Substitutions in a minibinder against the sulfur carrier protein ThiS

Target, ThiS from an endosymbiont of Galathealinum brachiosum: MKIHLNGKEINISIETTLLQLIADQGFAGKRLAAEVNHEIIPKAEHTHYKLKEQDRVEIVHAIGGG

Starting minibinder, 93 residues: SSVTARVRARRTADGLDFDVTVTERRRGEPPRRQDYRMTRDQLERLLDLLGGLSPADLDALDPERGTTASFTIVRPSIAAKVPDVIEAILAQQ

This is the structural model for those sequences.
């Protein structure tokens, strides 16, 4: 199925979760924000958030430090 | 556009609260600043949504020394929502 990630169209497997997408795209282990269709998805929901055809996903690594 | 959140711990009679300063920067515009007061639980909920600081980063903040920690979000759609997310968290407590 097709989705939009950070402004680019990509193909992913049916039943892909947001957590799987984050890992597959090289963001695993990073402190990040994820937005799907203009809603920020809490970290606790990433594991069970099923993506749909033509979902608009934004993932950003929050750059931090003291 | 981007948003930087700067966090400082503040000693209170009952423990610690956190001052959170949010600065939004857009090309060609002056920075916009908003200040919030958040409990630890509220701030952890914010960070669960946005990433940025770890619990260890919060534990390292020292109100007596006035230390700060910050994080920056550069995706415009997410950055623009940061004040609304904070206000929603504050309203739900």
């Amino acid at each position: 199925m097709k989705i939009h990630l950070n402004g680019k169209e990509i193909n992913i497997s049916i039943e892909t979760t947001l957590l799987q997408l984050i890992a597959d795209q090289g963001f695993a282990g990073k402190r990040l924000a994820a937005e799907v269709n203009h809603e920020i998805i809490p970290k606790a929901e990433h594991t069970h958030y099923k993506l749909k055809e033509q979902d608009r996903v934004e993932i950003v690594h929050a750059i931090g430090g003291g | 556009s981007s948003v930087t959140a700067r966090v400082r711990a503040r000693r209170t009679a009952d423990g610690l609260d956190f001052d959170v300063t949010v600065t939004e920067r857009r090309r060609g515009e002056p920075p916009r600043r908003q200040d919030y007061r958040m409990t630890r639980d509220q701030l952890e909920r914010l960070l669960d949504l946005l990433g940025g600081l770890s619990p260890a980063d919060l534990d390292a903040l020292d109100p007596e020394r006035g230390t700060t920690a910050s994080f920056t979000i550069v995706r415009p759609s997410i950055a623009a929502k940061v004040p609304d997310v904070i206000e929603a968290i504050l309203a739900q407590q």

The site on ThiS comprised strand residues such as A33, E35, E58 and V60, loop residues R31, H38, I40 and P42, helical K43 and A44, and the tail from A62 to G66. The binder met it with its first and third helices, its fourth strand and nearby loops. All structures and binding effects here were computed rather than measured, and they may be mistaken.

1. R75V was predicted to bind far more weakly than the starting design, the initial lead. In a binder loop, R75 had formed a salt bridge with target E58 and packed against N6 and V60. The variant could not be placed reliably on the target, perhaps because valine is short and has no polar group to offer E58.

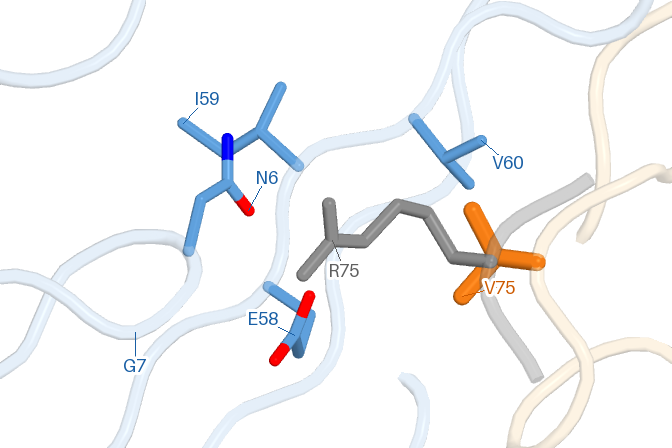
R75V beside target N6, E58 and V60, with the old side chain gray, the new one orange and target residues blue. The close-ups each come from a single predicted structure, whose polar contacts are dashed; the text goes by what most predictions agree on, which may be fewer bonds.

2. L49H gave a predicted gain and became the current lead. In the binder's first helix, histidine lay against target I40 and P42, as leucine had. Its neighbor, binder D48, added packing on target K43 and hydrogen bonds to the backbone of K43 and A44, so the benefit may have come from how the helix was seated.

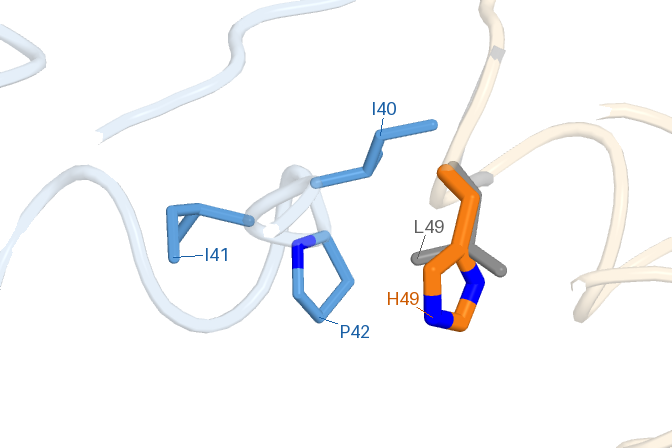
L49H with target I40, I41 and P42.

3. S77E was predicted to destabilize the complex severely. S77, in the binder's third helix, had hydrogen-bonded to target E35. No dependable binding mode emerged with glutamate, which probably replaced that bond with repulsion between two acids.

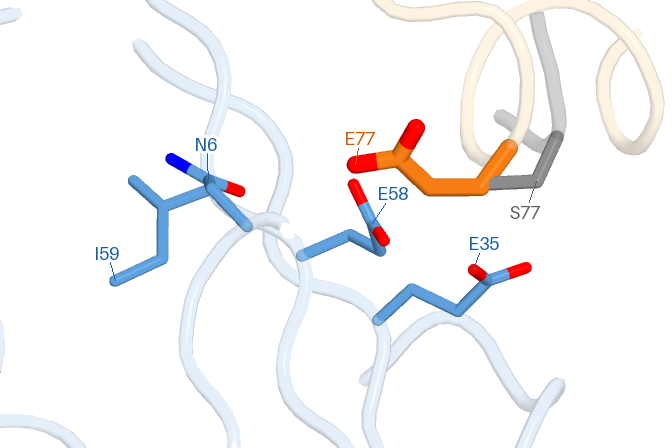
S77E overlaid on the lead's pose, near target E35 and E58.

4. S70Q left predicted binding essentially unchanged and was not kept. This position in the binder's fourth strand bonded to target G65 backbone to backbone, which either residue could do. Elsewhere, binder L53 gained packing on target G65, and binder D57 a hydrogen bond to the backbone of G66, without net benefit.

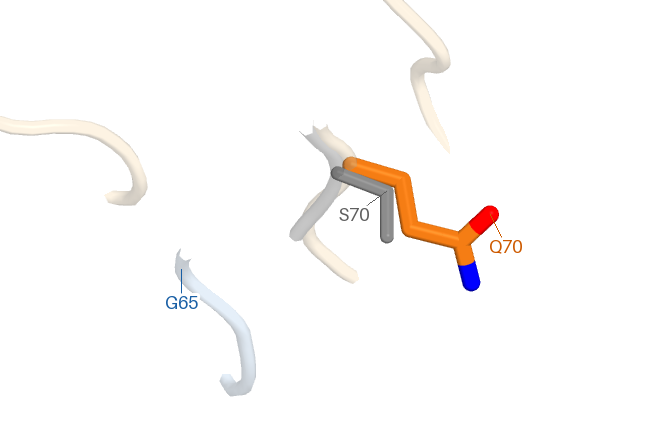
S70Q next to target G65.

5. I78K brought a large predicted loss. From the binder's third helix, I78 had rested on target A33, E35, E58 and V60, and the variant's placement was uncertain. Although lysine might seem to suit two glutamates, this spot apparently needed a nonpolar side chain to cover A33 and V60.

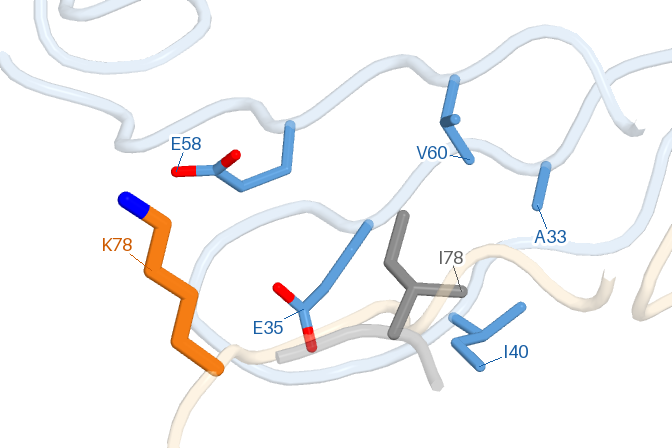
I78K overlaid on the lead's pose, among target A33, E35, I40, E58 and V60.

6. V85P was far inferior by the score. V85 had only grazed target I40, so lost contact hardly explained why no convincing complex was found. More likely, proline, which lacks a backbone amide hydrogen, disrupted the binder's third helix, which also carried S77, I78 and K81.

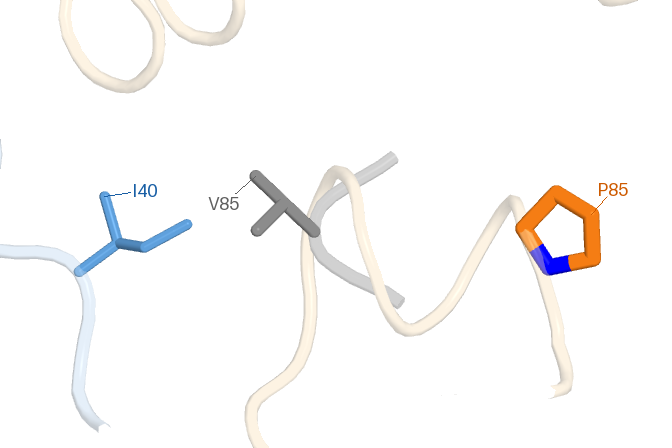
V85P overlaid on the lead's pose, near target I40.

7. With R75D, the binder was predicted to bind much more weakly. The loop arginine had paired with target E58 and leaned on N6 and V60, whereas the variant had no trustworthy placement. Aspartate presumably shared valine's lack of reach while also bringing a negative charge toward E58.

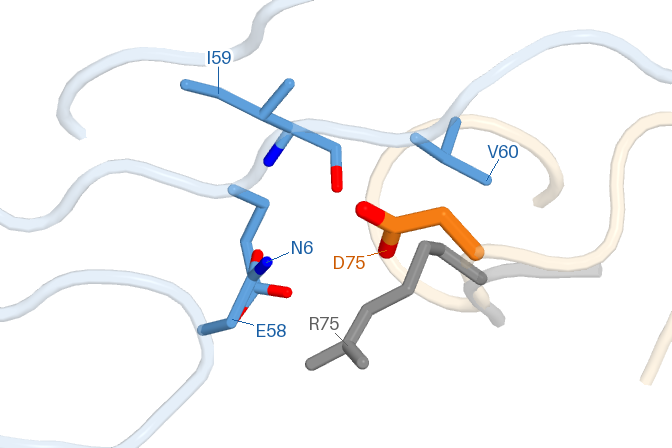
R75D overlaid on the lead's pose, with target N6, E58 and V60.

8. G52V was predicted to destabilize the complex greatly. This binder loop glycine had made only light contact with target R31 and A62, yet its replacement left the binding mode unresolved. A branched side chain may have crowded the target or prevented a backbone shape that glycine allowed.

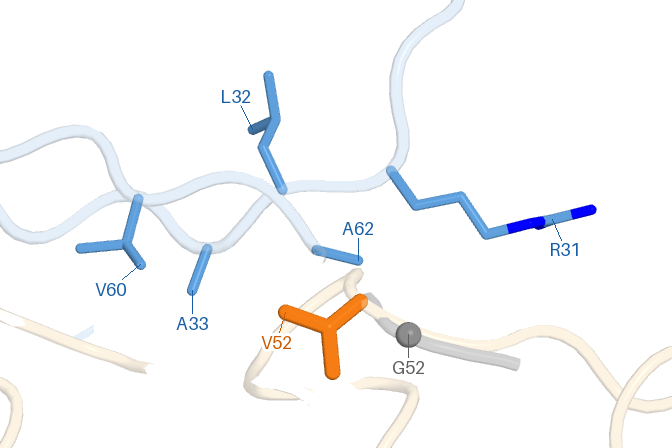
G52V near target R31, A33 and A62.

9. A69L produced a steep predicted loss. A69, in the binder's fourth strand, had just brushed target G66, and no reliable complex was modelled with leucine. So faint a contact explained little, though extra bulk might have disturbed the strand's pairing with the target's tail.

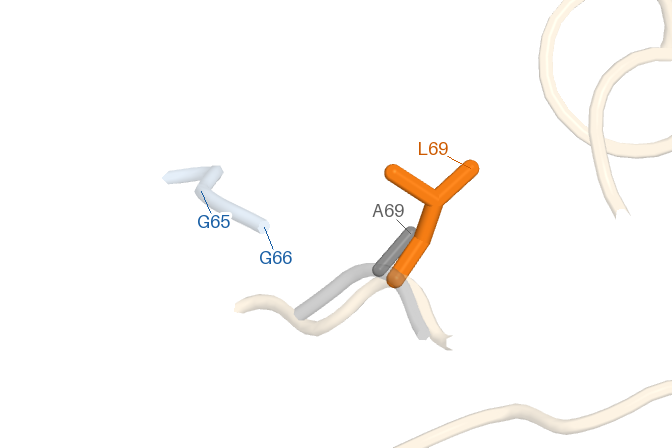
A69L alongside target G65 and G66.

10. V74A was predicted to bind more tightly and joined L49H in the current lead. Both valine and alanine at this binder loop position made minimal contact with target V60. The change appeared next door, where binder R75 gained a hydrogen bond to target N6, suggesting that the smaller residue let the loop settle more favorably.

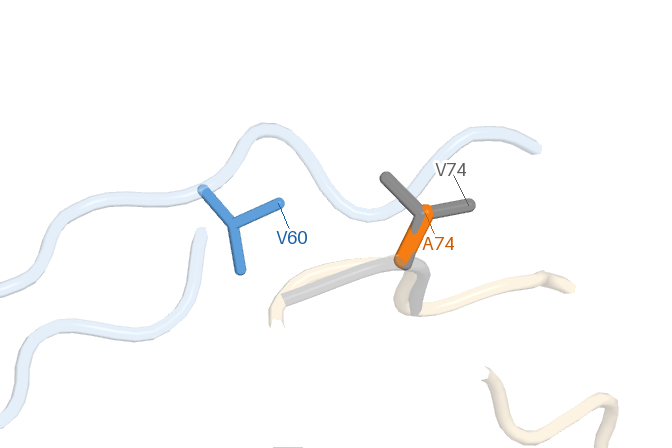
V74A near target V60.

11. R75Y was inferior by the score. The loop arginine had hydrogen-bonded to the side chain and backbone of target N6, formed a salt bridge with E58, and packed on both and on V60. Tyrosine hydrogen-bonded to E58 and packed on E58 and V60, but gave up N6 and the charge pair. Binder I78 also lost its packing on target E58, while binder L53 gained some on target G65. Reaching E58 with a hydrogen bond may explain why tyrosine cost less than valine or aspartate had.

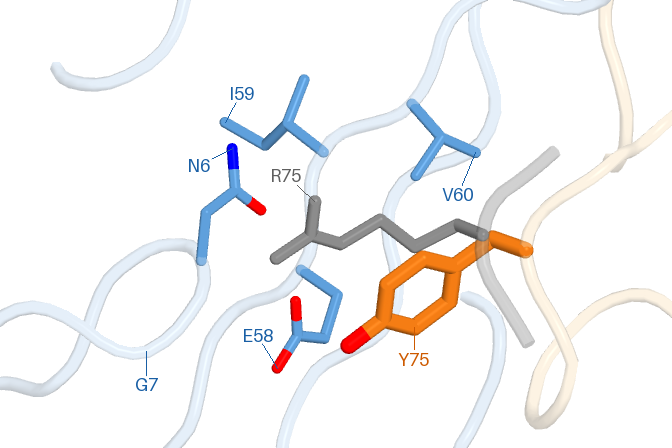
R75Y with target N6, E58 and V60.

12. For T68I, the prediction was far weaker binding. T68 sat in the binder loop just before the fourth strand, at the fringe of target G66. The variant could not be positioned with confidence, a result that this slight contact did not explain.

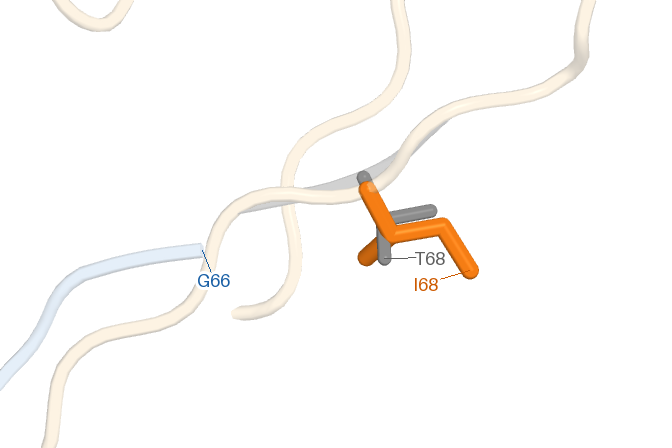
T68I overlaid on the lead's pose, near target G66.

13. D48V led to a major predicted loss, with no well-defined complex. In the binder's first helix, D48 had paired backbones with target K43, packed against it and hydrogen-bonded to the backbone of A44. Aspartate can accept hydrogen bonds from exposed amides at the start of a helix, and valine's inability to do so was a plausible cause.

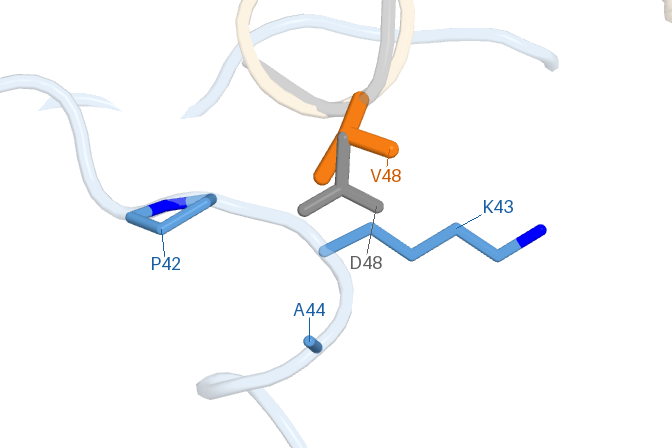
D48V overlaid on the lead's pose, beside target P42, K43 and A44.

14. A74T was about level by the score, so alanine stayed. Threonine in this binder loop scarcely met target V60, like alanine before it, and the hydrogen bond from binder R75 to target N6 disappeared. Losing that bond at no clear cost suggested that it was not the whole reason for the V74A gain.

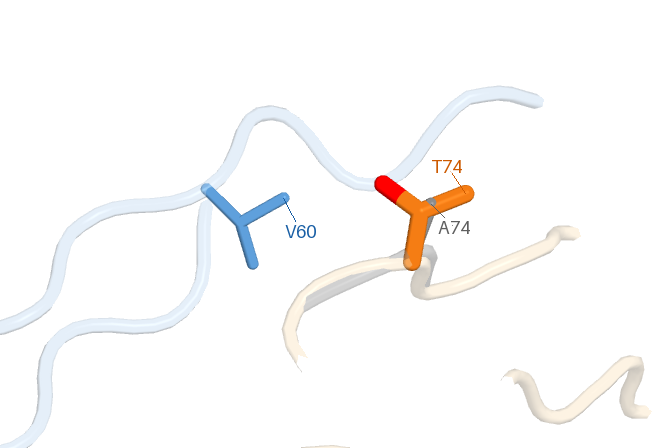
A74T near target V60.

15. R75H was predicted to stabilize the complex and entered the current lead. Histidine in this binder loop hydrogen-bonded to target E58 and packed on E58 and V60, giving up arginine's salt bridge and N6 contacts. Binder G52 also lost a backbone hydrogen bond to target R31, and binder I78 its packing on E58. Tyrosine had made the same direct contacts with a predicted loss, so contacts alone did not explain the gain; the smaller ring may simply have fitted better.

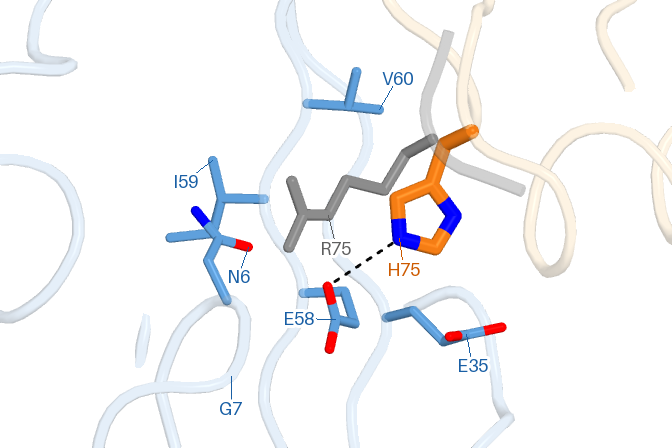
R75H with target N6, E35, E58 and V60.

16. S77E, applied to the updated lead, was predicted to bind far more weakly. Serine in the binder's third helix had still been hydrogen-bonding to target E35, and glutamate again left the complex poorly defined. The same result in two backgrounds supported charge repulsion as the cause, though size could also have mattered.

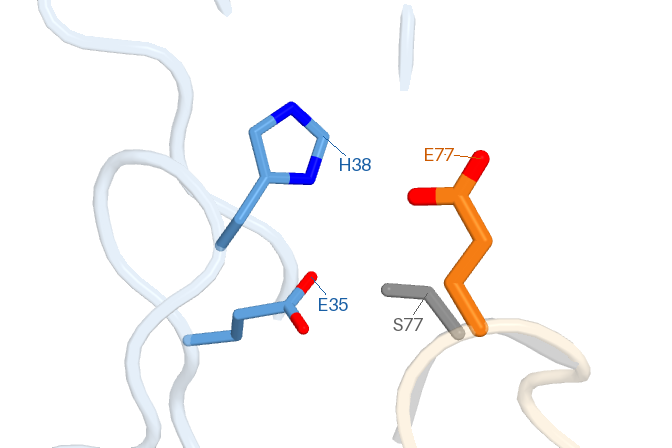
S77E overlaid on the lead's pose, near target E35 and H38.

17. L50Y resulted in a predicted loss. From the binder's first helix, leucine had lightly touched target L32, A33, I40 and A62, while tyrosine packed on A33 and I40. Binder G52 gained a backbone hydrogen bond and D57 a salt bridge, both with target R31, and binder L53 packed on target G64. However, binder D48 lost a hydrogen bond to the backbone of target K43, and binder I78 lost its packing on target A33. The larger ring seemed to win contacts by displacing more valuable ones.

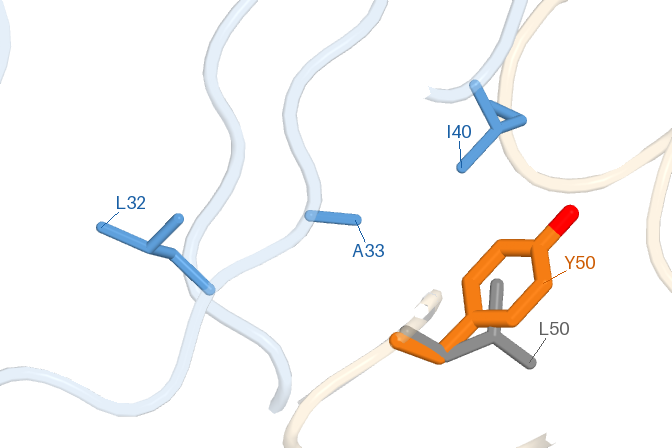
L50Y with target L32, A33 and I40.

18. L53F was predicted to destabilize the complex. In this binder loop, the backbone of L53 had hydrogen-bonded to target R31, but phenylalanine kept only a glancing contact. The ring may have shifted the loop, and a new salt bridge between binder D57 and target R31 did not compensate.

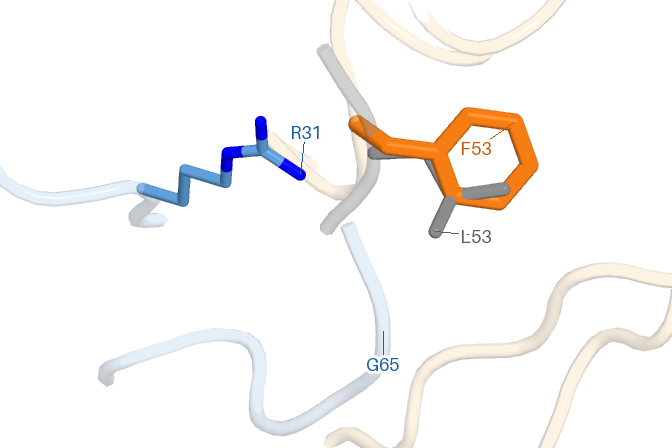
L53F near target R31 and G65.

The best design overall carried L49H+V74A+R75H. It was far superior to the start by the score, and its interface was modelled with confidence.

Final sequence: SSVTARVRARRTADGLDFDVTVTERRRGEPPRRQDYRMTRDQLERLLDHLGGLSPADLDALDPERGTTASFTIAHPSIAAKVPDVIEAILAQQ

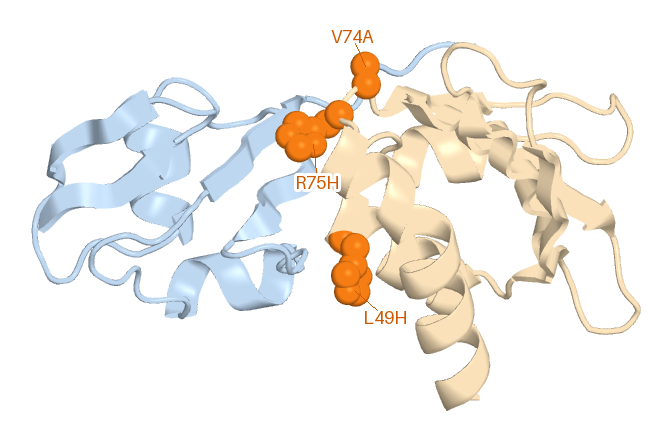
The final complex, with the target pale blue, the binder pale orange and side chains that differ from the start as orange spheres.

Against the acidic face of ThiS, the predictions favored binder H75, a compact hydrogen-bonding ring for target E58 and V60, with alanine or threonine at 74 beside it. They favored a small hydroxyl at binder 77 for target E35, and a nonpolar side chain at 78 over A33 and I40. Binder K81 supplied a salt bridge to E35, although it was never varied. Along the first helix, they favored aspartate at 48 for the target backbone at K43 and A44, and histidine at 49 against I40 and P42. Binder 70 and 72 held target G65 and I63 through backbone bonds, and 70 tolerated glutamine.

The predictions argued against acids at binder 75 or 77, valine or tyrosine at 75, lysine at 78, valine at 48 and proline at 85. They also favored keeping G52, T68 and A69, and leucine over the aromatic rings tried at 50 and 53. Positions with little visible contact were often no safe place to add bulk.